User: Which surface of the target, an MPN domain-containing protein, does this nanobody cover?

Target: MRIRRLAFEAIQAHGAEGYPNEICGIMLGPLGQGERAVTEVRRARNIIVERSRDRYEIDPLDQIRIQREADAAGLDIVGYYHSHPDHPARASVFDTERAWAGYVYVIVSVENGKPVDANAFVAEKDGGPFHPDALEIT

Starting nanobody: QVQLQESGGGLVQAGGSLRLSCTTSGFDFSLAQNSWFRQAPGEEREFVGRISSSGNNVRYADSVKGRFTISRDNAKNTFYLQMNSLKTEDTAVYYCAAIDLLRFKHYWGQGTQVTVSS

The two are predicted to dock like this:
């Protein structure tokens, strides 16, 4: 996948601001720039209210709002991101089981409030398995 | 309960056309995004294209771009895949998928066979 530097920095800022809680959001890209090109991101609320380090669930009302914003801007939902506070940027079993085919997933590791790593994944099928996708910051 | 049913598959000669339909029920169609996937025997499932809930934004895989068109009819709760200039490489089972944005759930049809003969 390719992601613009400002969009990637926005993911990192969201992860740092939300530490020690897991945060999530949606990655957007323009039509016709390739299957996994990300130019903008949108924060979403994580409705998992318990303290978690490797679990998230996007608020459906945020999903609907962000989809409508993307449609109005000529953008598409390319994928999803979330943070792992004090855990590696590796997909958990929970992340894998909830993954959808046709989207890219970015995980940012936030250690002691600082973003330290990020990885991208694609699911072969709904529920995985996940395969690494090269994360290129442009 | 959610249902997606593909139809319109079959045998067609190379260079021909087919139109697949995906009839849906059990969710708010106006809040649904459609994706099409295909799977040839012994291969991984391949993304074909996606249409947004508004119908205004459509994305295609490079292998089908310019030949396939995705559309939707909100009055009939139906998604369409128009396949033109078909090649033998397009032979696969074609799957309709939908994301119900309100429930944040991904649903699949059973698939329909498309066979392109030389």
């Amino acid at each position: 996948m390719r992601i613009r530097r400002l969009a990637f920095e926005a993911i990192q800022a969201h992860g740092a601001e939300g530490y020690p809680n897991e945060i999530c959001g949606i990655m957007l890209g323009p039509l016709g720039q390739g299957e996994r090109a990300v130019t903008e991101v949108r924060r979403a609320r994580n409705i998992i209210v318990e303290r978690s380090r490797d679990r998230y669930e996007i608020d459906p009302l945020d999903q609907i709002r962000i989809q409508r914003e993307a449609d109005a801007a000529g953008l598409d939902i390319v994928g999803y991101y979330h943070s792992h506070p004090d855990h590696p940027a590796r997909a958990s079993v929970f992340d894998t089981e909830r993954a959808w085919a046709g989207y890219v997933y970015v995980i940012v590791s936030v250690e002691n409030g600082k973003p330290v790593d990020a990885n991208a994944f694609v699911a072969e099928k709904d529920g995985g398995p996940f395969h690494p996708d090269a994360l290129e910051i442009t | 309960q959610v249902q997606l049913q593909e139809s319109g598959g079959g045998l067609v000669q190379a260079g021909g056309s087919l139109r697949l339909s995906c009839t849906t029920s059990g969710f708010d169609f106006s809040l649904a995004q459609n994706s099409w996937f295909r799977q040839a025997p012994g291969e991984e499932r391949e993304f074909v294209g996606r249409i947004s809930s508004s119908g205004n934004n459509v994305r295609y895989a490079d292998s089908v771009k310019g030949r396939f068109t995705i559309s939707r009819d909100n009055a009939k709760n139906t998604f369409y895949l128009q396949m033109n200039s078909l090649k033998t490489e397009d032979t696969a089972v074609y799957y309709c998928a939908a994301i119900d944005l309100l429930r944040f759930k991904h649903y699949w049809g059973q698939g329909t066979q498309v066979t392109v003969s030389s």

Expert: It covers the target helix bearing Q63, I64, Q67 and D71, the strand around D76, and nearby loops, including W100 to Y103. All structures and binding outcomes here are computational estimates, and none has been measured. Numbering is sequential along each chain and follows no antibody scheme.

User: With the start as the running best, what does L102→V in CDR3 do?

Expert: The swap is predicted to be harmless. Leucine rests against target I64, while the shorter valine only grazes I64 and P60, suggesting that close packing here is dispensable. The start remains the running best.

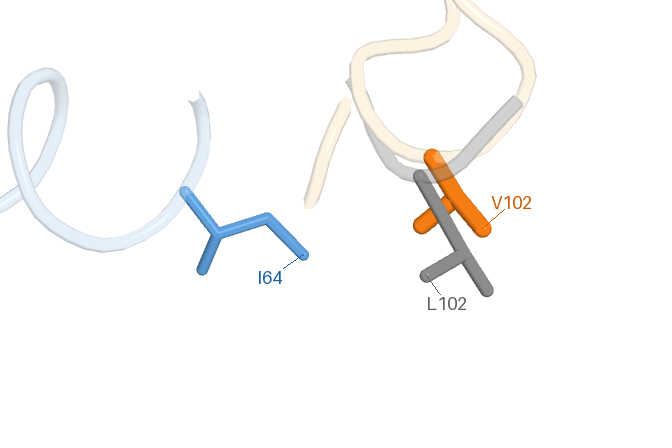
L102→V beside target I64, with the old side chain gray, the new one orange and target residues blue. Throughout, dashed lines are the polar contacts of just the one model drawn; the text counts only contacts that most of the models share.

User: And L102→I?

Expert: Predicted binding is about the same, so leucine stays. Like valine, isoleucine merely brushes target P60 and I64. The position seems to tolerate different aliphatic shapes.

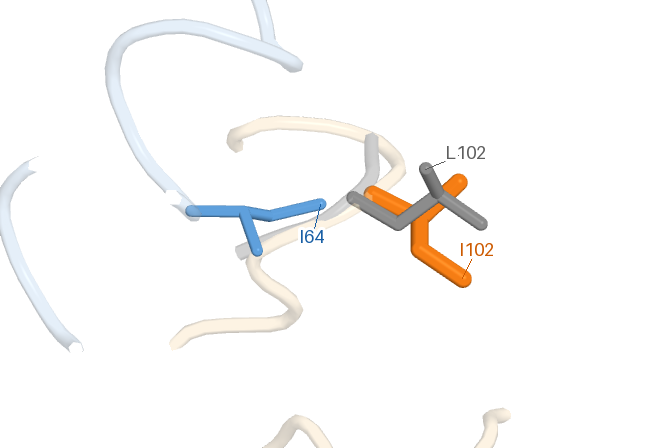
L102→I beside target I64.

User: What about S52→D in CDR2?

Expert: This is predicted to be harmful. Serine hydrogen-bonds to target D71. The variant cannot be placed reliably, so its contacts are unknown, but aspartate would plausibly repel D71 while removing a hydrogen-bond donor.

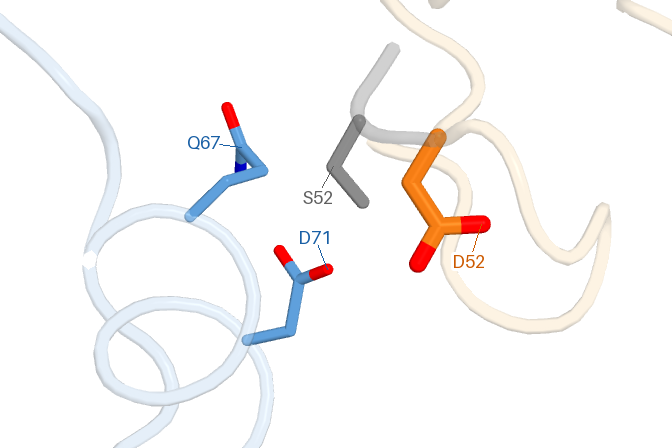
S52→D with target Q67 and D71.

User: How does L101→G in CDR3 fare?

Expert: It scores below the running best. Leucine lies against Q63 and Q67 on the target helix. No dependable binding arrangement emerges for glycine, which probably gives up that packing and may loosen the loop.

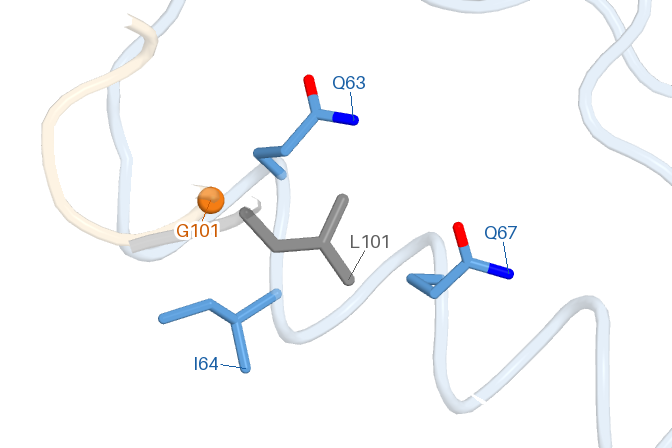
L101→G with target Q63, I64 and Q67.

User: What happens with N57→W in CDR2?

Expert: Predicted binding is weaker. Asparagine touches target L31 and hydrogen-bonds to target D71 and the L75 backbone. The variant's placement is uncertain, though a bulky indole may fit poorly among these polar partners.

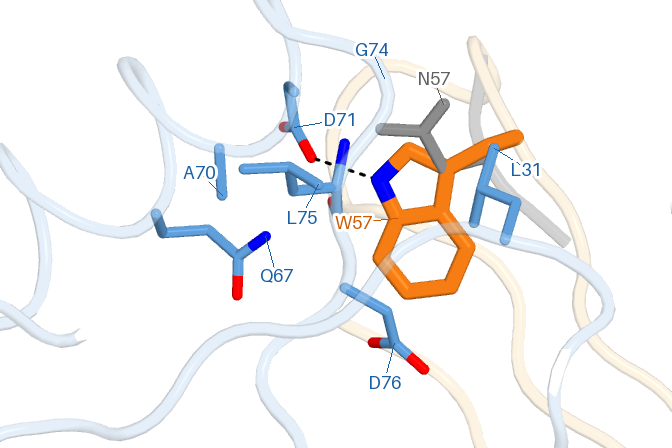
N57→W with target L31, D71 and L75.

User: And N57→L?

Expert: That is predicted to be deleterious too, again without a trustworthy model of the complex. Leucine is near asparagine in size, but its side chain cannot hydrogen-bond. Together, these swaps suggest a preference for something both compact and polar.

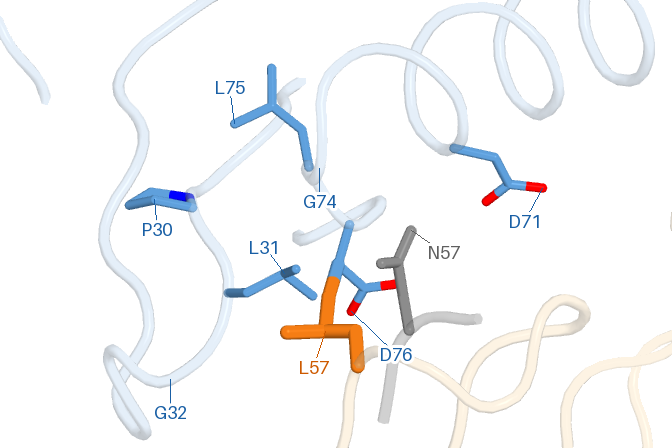
N57→L with target L31, D71, G74 and L75.

User: What does R59→K do in CDR2?

Expert: The variant scores below the running best, which is still the start. Arginine forms a salt bridge with target D76 and hydrogen-bonds to the target backbone at G34 and E35. Lysine's contacts cannot be assigned with confidence. It keeps the charge, so arginine's reach and branched set of donors probably matter.

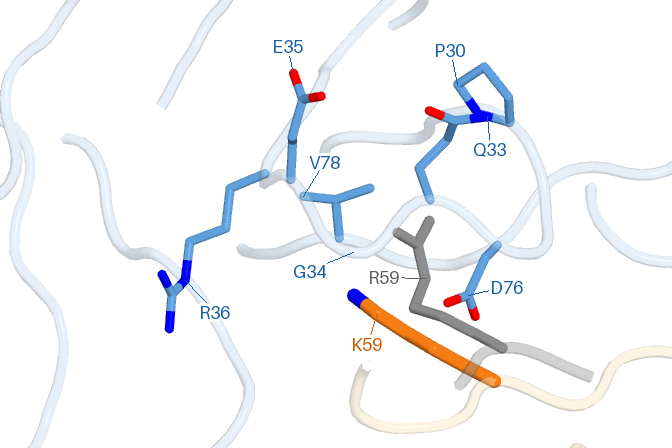
R59→K with target G34, E35 and D76.

User: How about Q33→V in the nanobody's CDR1?

Expert: Predicted binding is much stronger, and this variant becomes the running best. Glutamine's hydrogen bond to target Y103 gives way to valine packing against target Q67, and binder R59 gains a hydrogen bond to the target's P30 backbone. A compact nonpolar side chain may let the nanobody settle better against the helix.

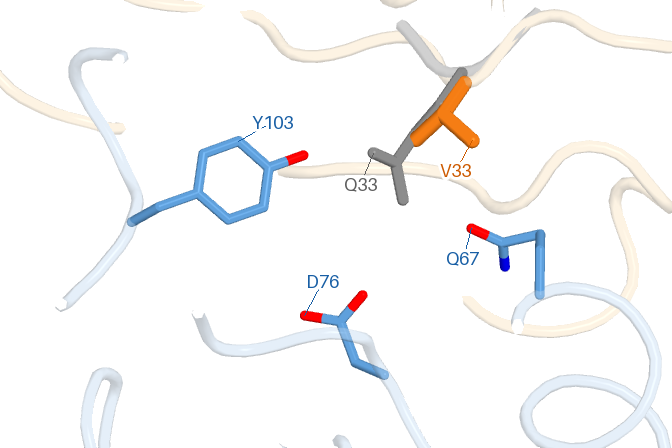
Binder Q33→V with target Q67, D76 and Y103.

User: With V33 carried forward, what does V58→M in CDR2 do?

Expert: It is predicted to be harmful and is dropped. Both side chains only skim target L31. Elsewhere, binder F104 gains packing against target P60, while binder L31 loses its contact with target I64. The local contacts do not explain the result, so the cost may be indirect.

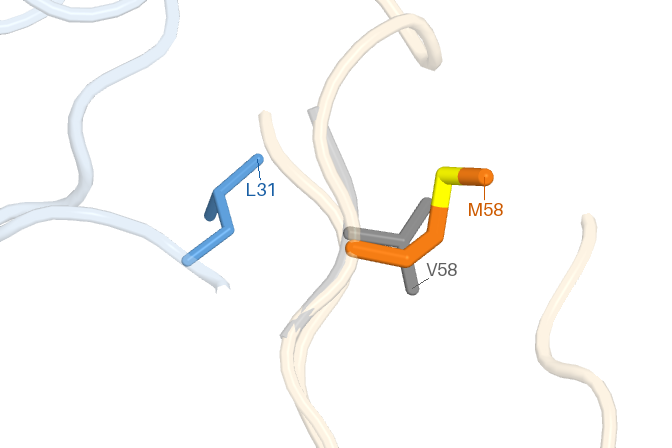
V58→M beside target L31.

User: And F104→Q in CDR3?

Expert: This swap is predicted to be helpful and joins V33 in the running best. Phenylalanine sits against target I58, Q63, Y80 and W100. Glutamine keeps the W100 contact, meets target P60 and hydrogen-bonds to the I58 backbone. Satisfying that backbone group may outweigh the lost aromatic packing.

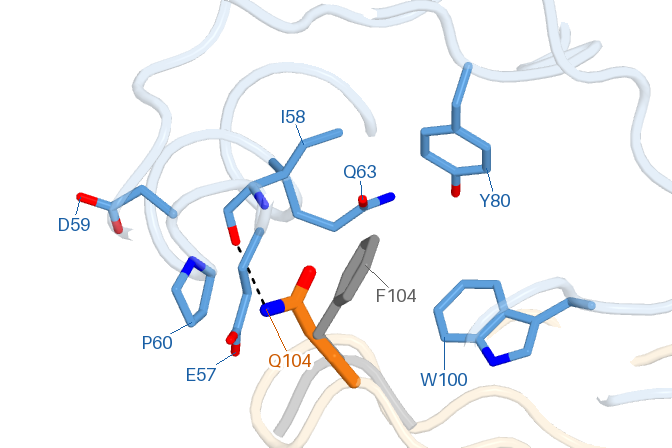
F104→Q with target I58, P60, Q63, Y80 and W100.

User: What comes of R50→H in CDR2?

Expert: Predicted binding is far weaker, so arginine stays. It forms a salt bridge with target D76, hydrogen-bonds to the target backbone at I77 and G102, and leans on Y103. Histidine, shorter and mostly uncharged, only touches and hydrogen-bonds to D76.

Binder V33, F37 and N57 also lose packing against target Q67, G102 and G74, respectively. New hydrogen bonds from binder N57 to target D71 and from binder K65 to the target's G32 backbone apparently cannot compensate.

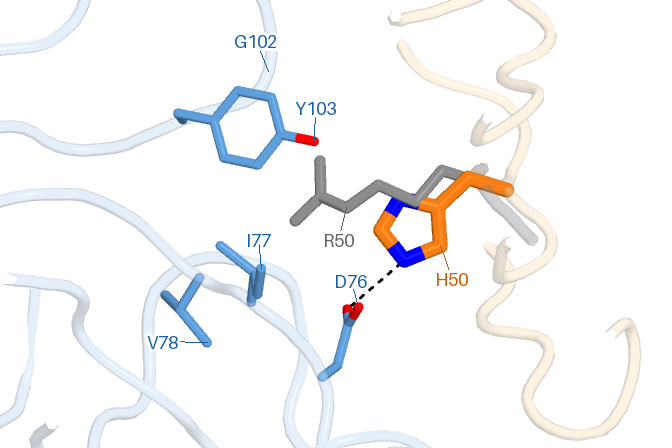
R50→H with target D76, I77, G102 and Y103.

User: How does I99→L in CDR3 compare?

Expert: It scores above the running best and is carried forward with V33 and Q104. Both isomers nestle against target W100 and Y103, so the contacts alone do not explain the gain. Leucine branches farther from the backbone, which may suit those rings better.

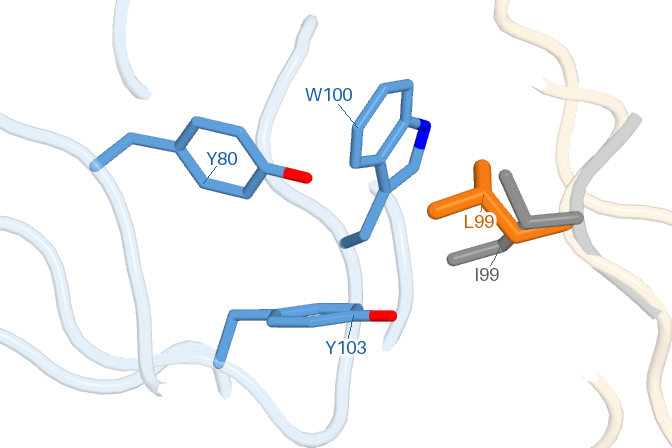
I99→L with target Y80, W100 and Y103.

User: What about V58→I in CDR2?

Expert: The swap is predicted to be neutral, and valine stays. Either residue makes only glancing contact with target L31. Binder R59 gains packing against target E35, while the backbone of binder S54 loses a hydrogen bond to target D71, changes that may offset each other.

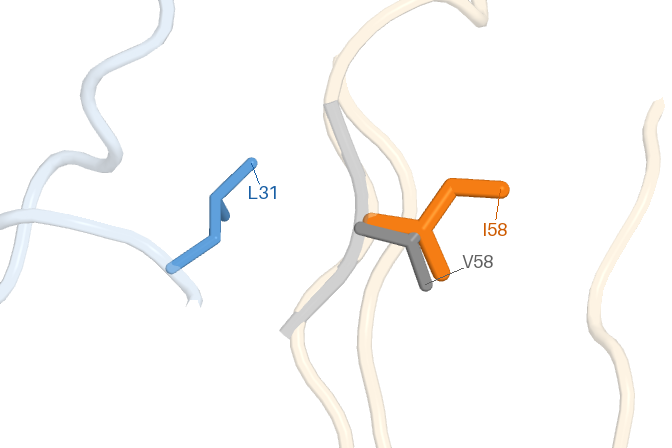
V58→I beside target L31.

User: And L101→T in CDR3?

Expert: This variant scores far below the running best. Leucine spans target Q63 and Q67, whereas threonine reaches only Q63. As with glycine, the likely problem is too little nonpolar side chain to lie along the helix.

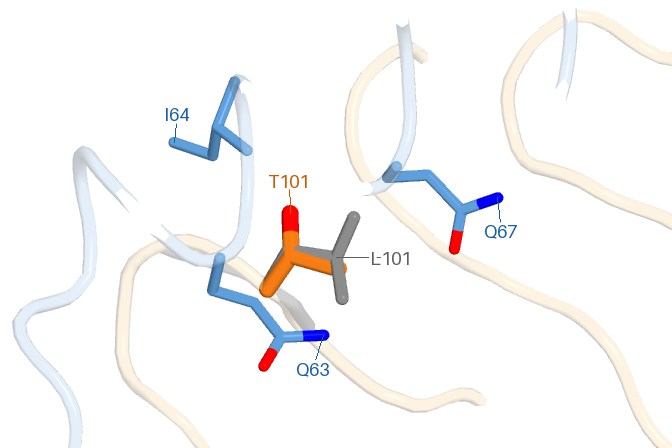
L101→T with target Q63, I64 and Q67.

User: What does L99→D do in CDR3?

Expert: It is predicted to be strongly deleterious, so leucine stays. Aspartate still touches target W100 and Y103 and even adds a hydrogen bond to Y103, but burying a charge against those rings probably costs more than the bond returns. Binder S54 also loses its packing and backbone hydrogen bond with target D71, and binder R59 loses its bond to the target's P30 backbone.

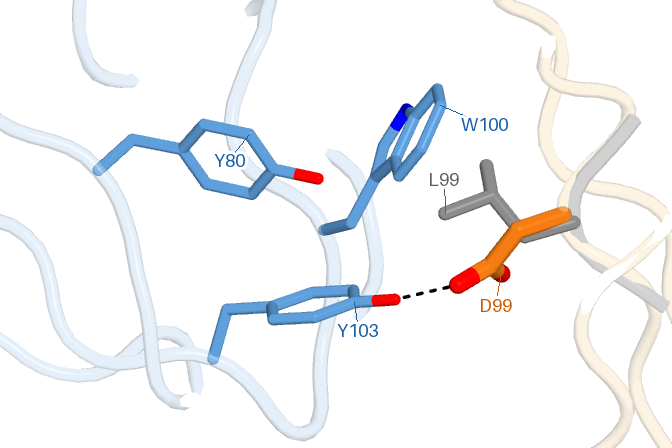
L99→D with target Y80, W100 and Y103.

User: Which design is best overall?

Expert: The one combining Q33→V, F104→Q and I99→L. Its predicted binding is much stronger than the start's, and its interface is modelled with confidence.

Its sequence is: QVQLQESGGGLVQAGGSLRLSCTTSGFDFSLAVNSWFRQAPGEEREFVGRISSSGNNVRYADSVKGRFTISRDNAKNTFYLQMNSLKTEDTAVYYCAALDLLRQKHYWGQGTQVTVSS

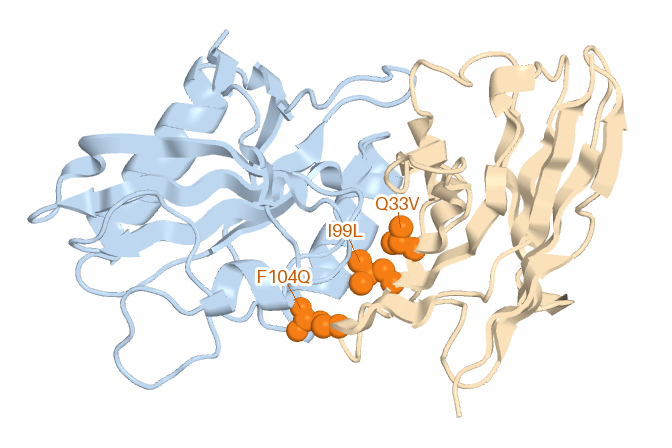
The final complex, with the target pale blue, the binder pale orange and side chains that differ from the start as orange spheres.

User: What does this target want from a binder?

Expert: The predictions favor a polar CDR2 facing the target's acidic D71 and D76. That means arginines at binder positions 50 and 59, reaching both D76 and the target backbone, with small hydrogen-bonding residues, S52 and N57, near D71.

Elsewhere they favor well-fitted aliphatic side chains: binder V33 against target Q67, binder L101 along target Q63 and Q67, and binder L99 against target W100 and Y103. At binder position 104, a glutamine that bonds to the target backbone is preferred to phenylalanine. Binder position 102 accepts leucine, valine or isoleucine, and 58 accepts valine or isoleucine.

In the binder, the predictions argue against aspartate at 52 or 99, bulky or nonpolar replacements at 57, methionine at 58, a shorter side chain at 101, and histidine at 50 or lysine at 59 as a stand-in for arginine.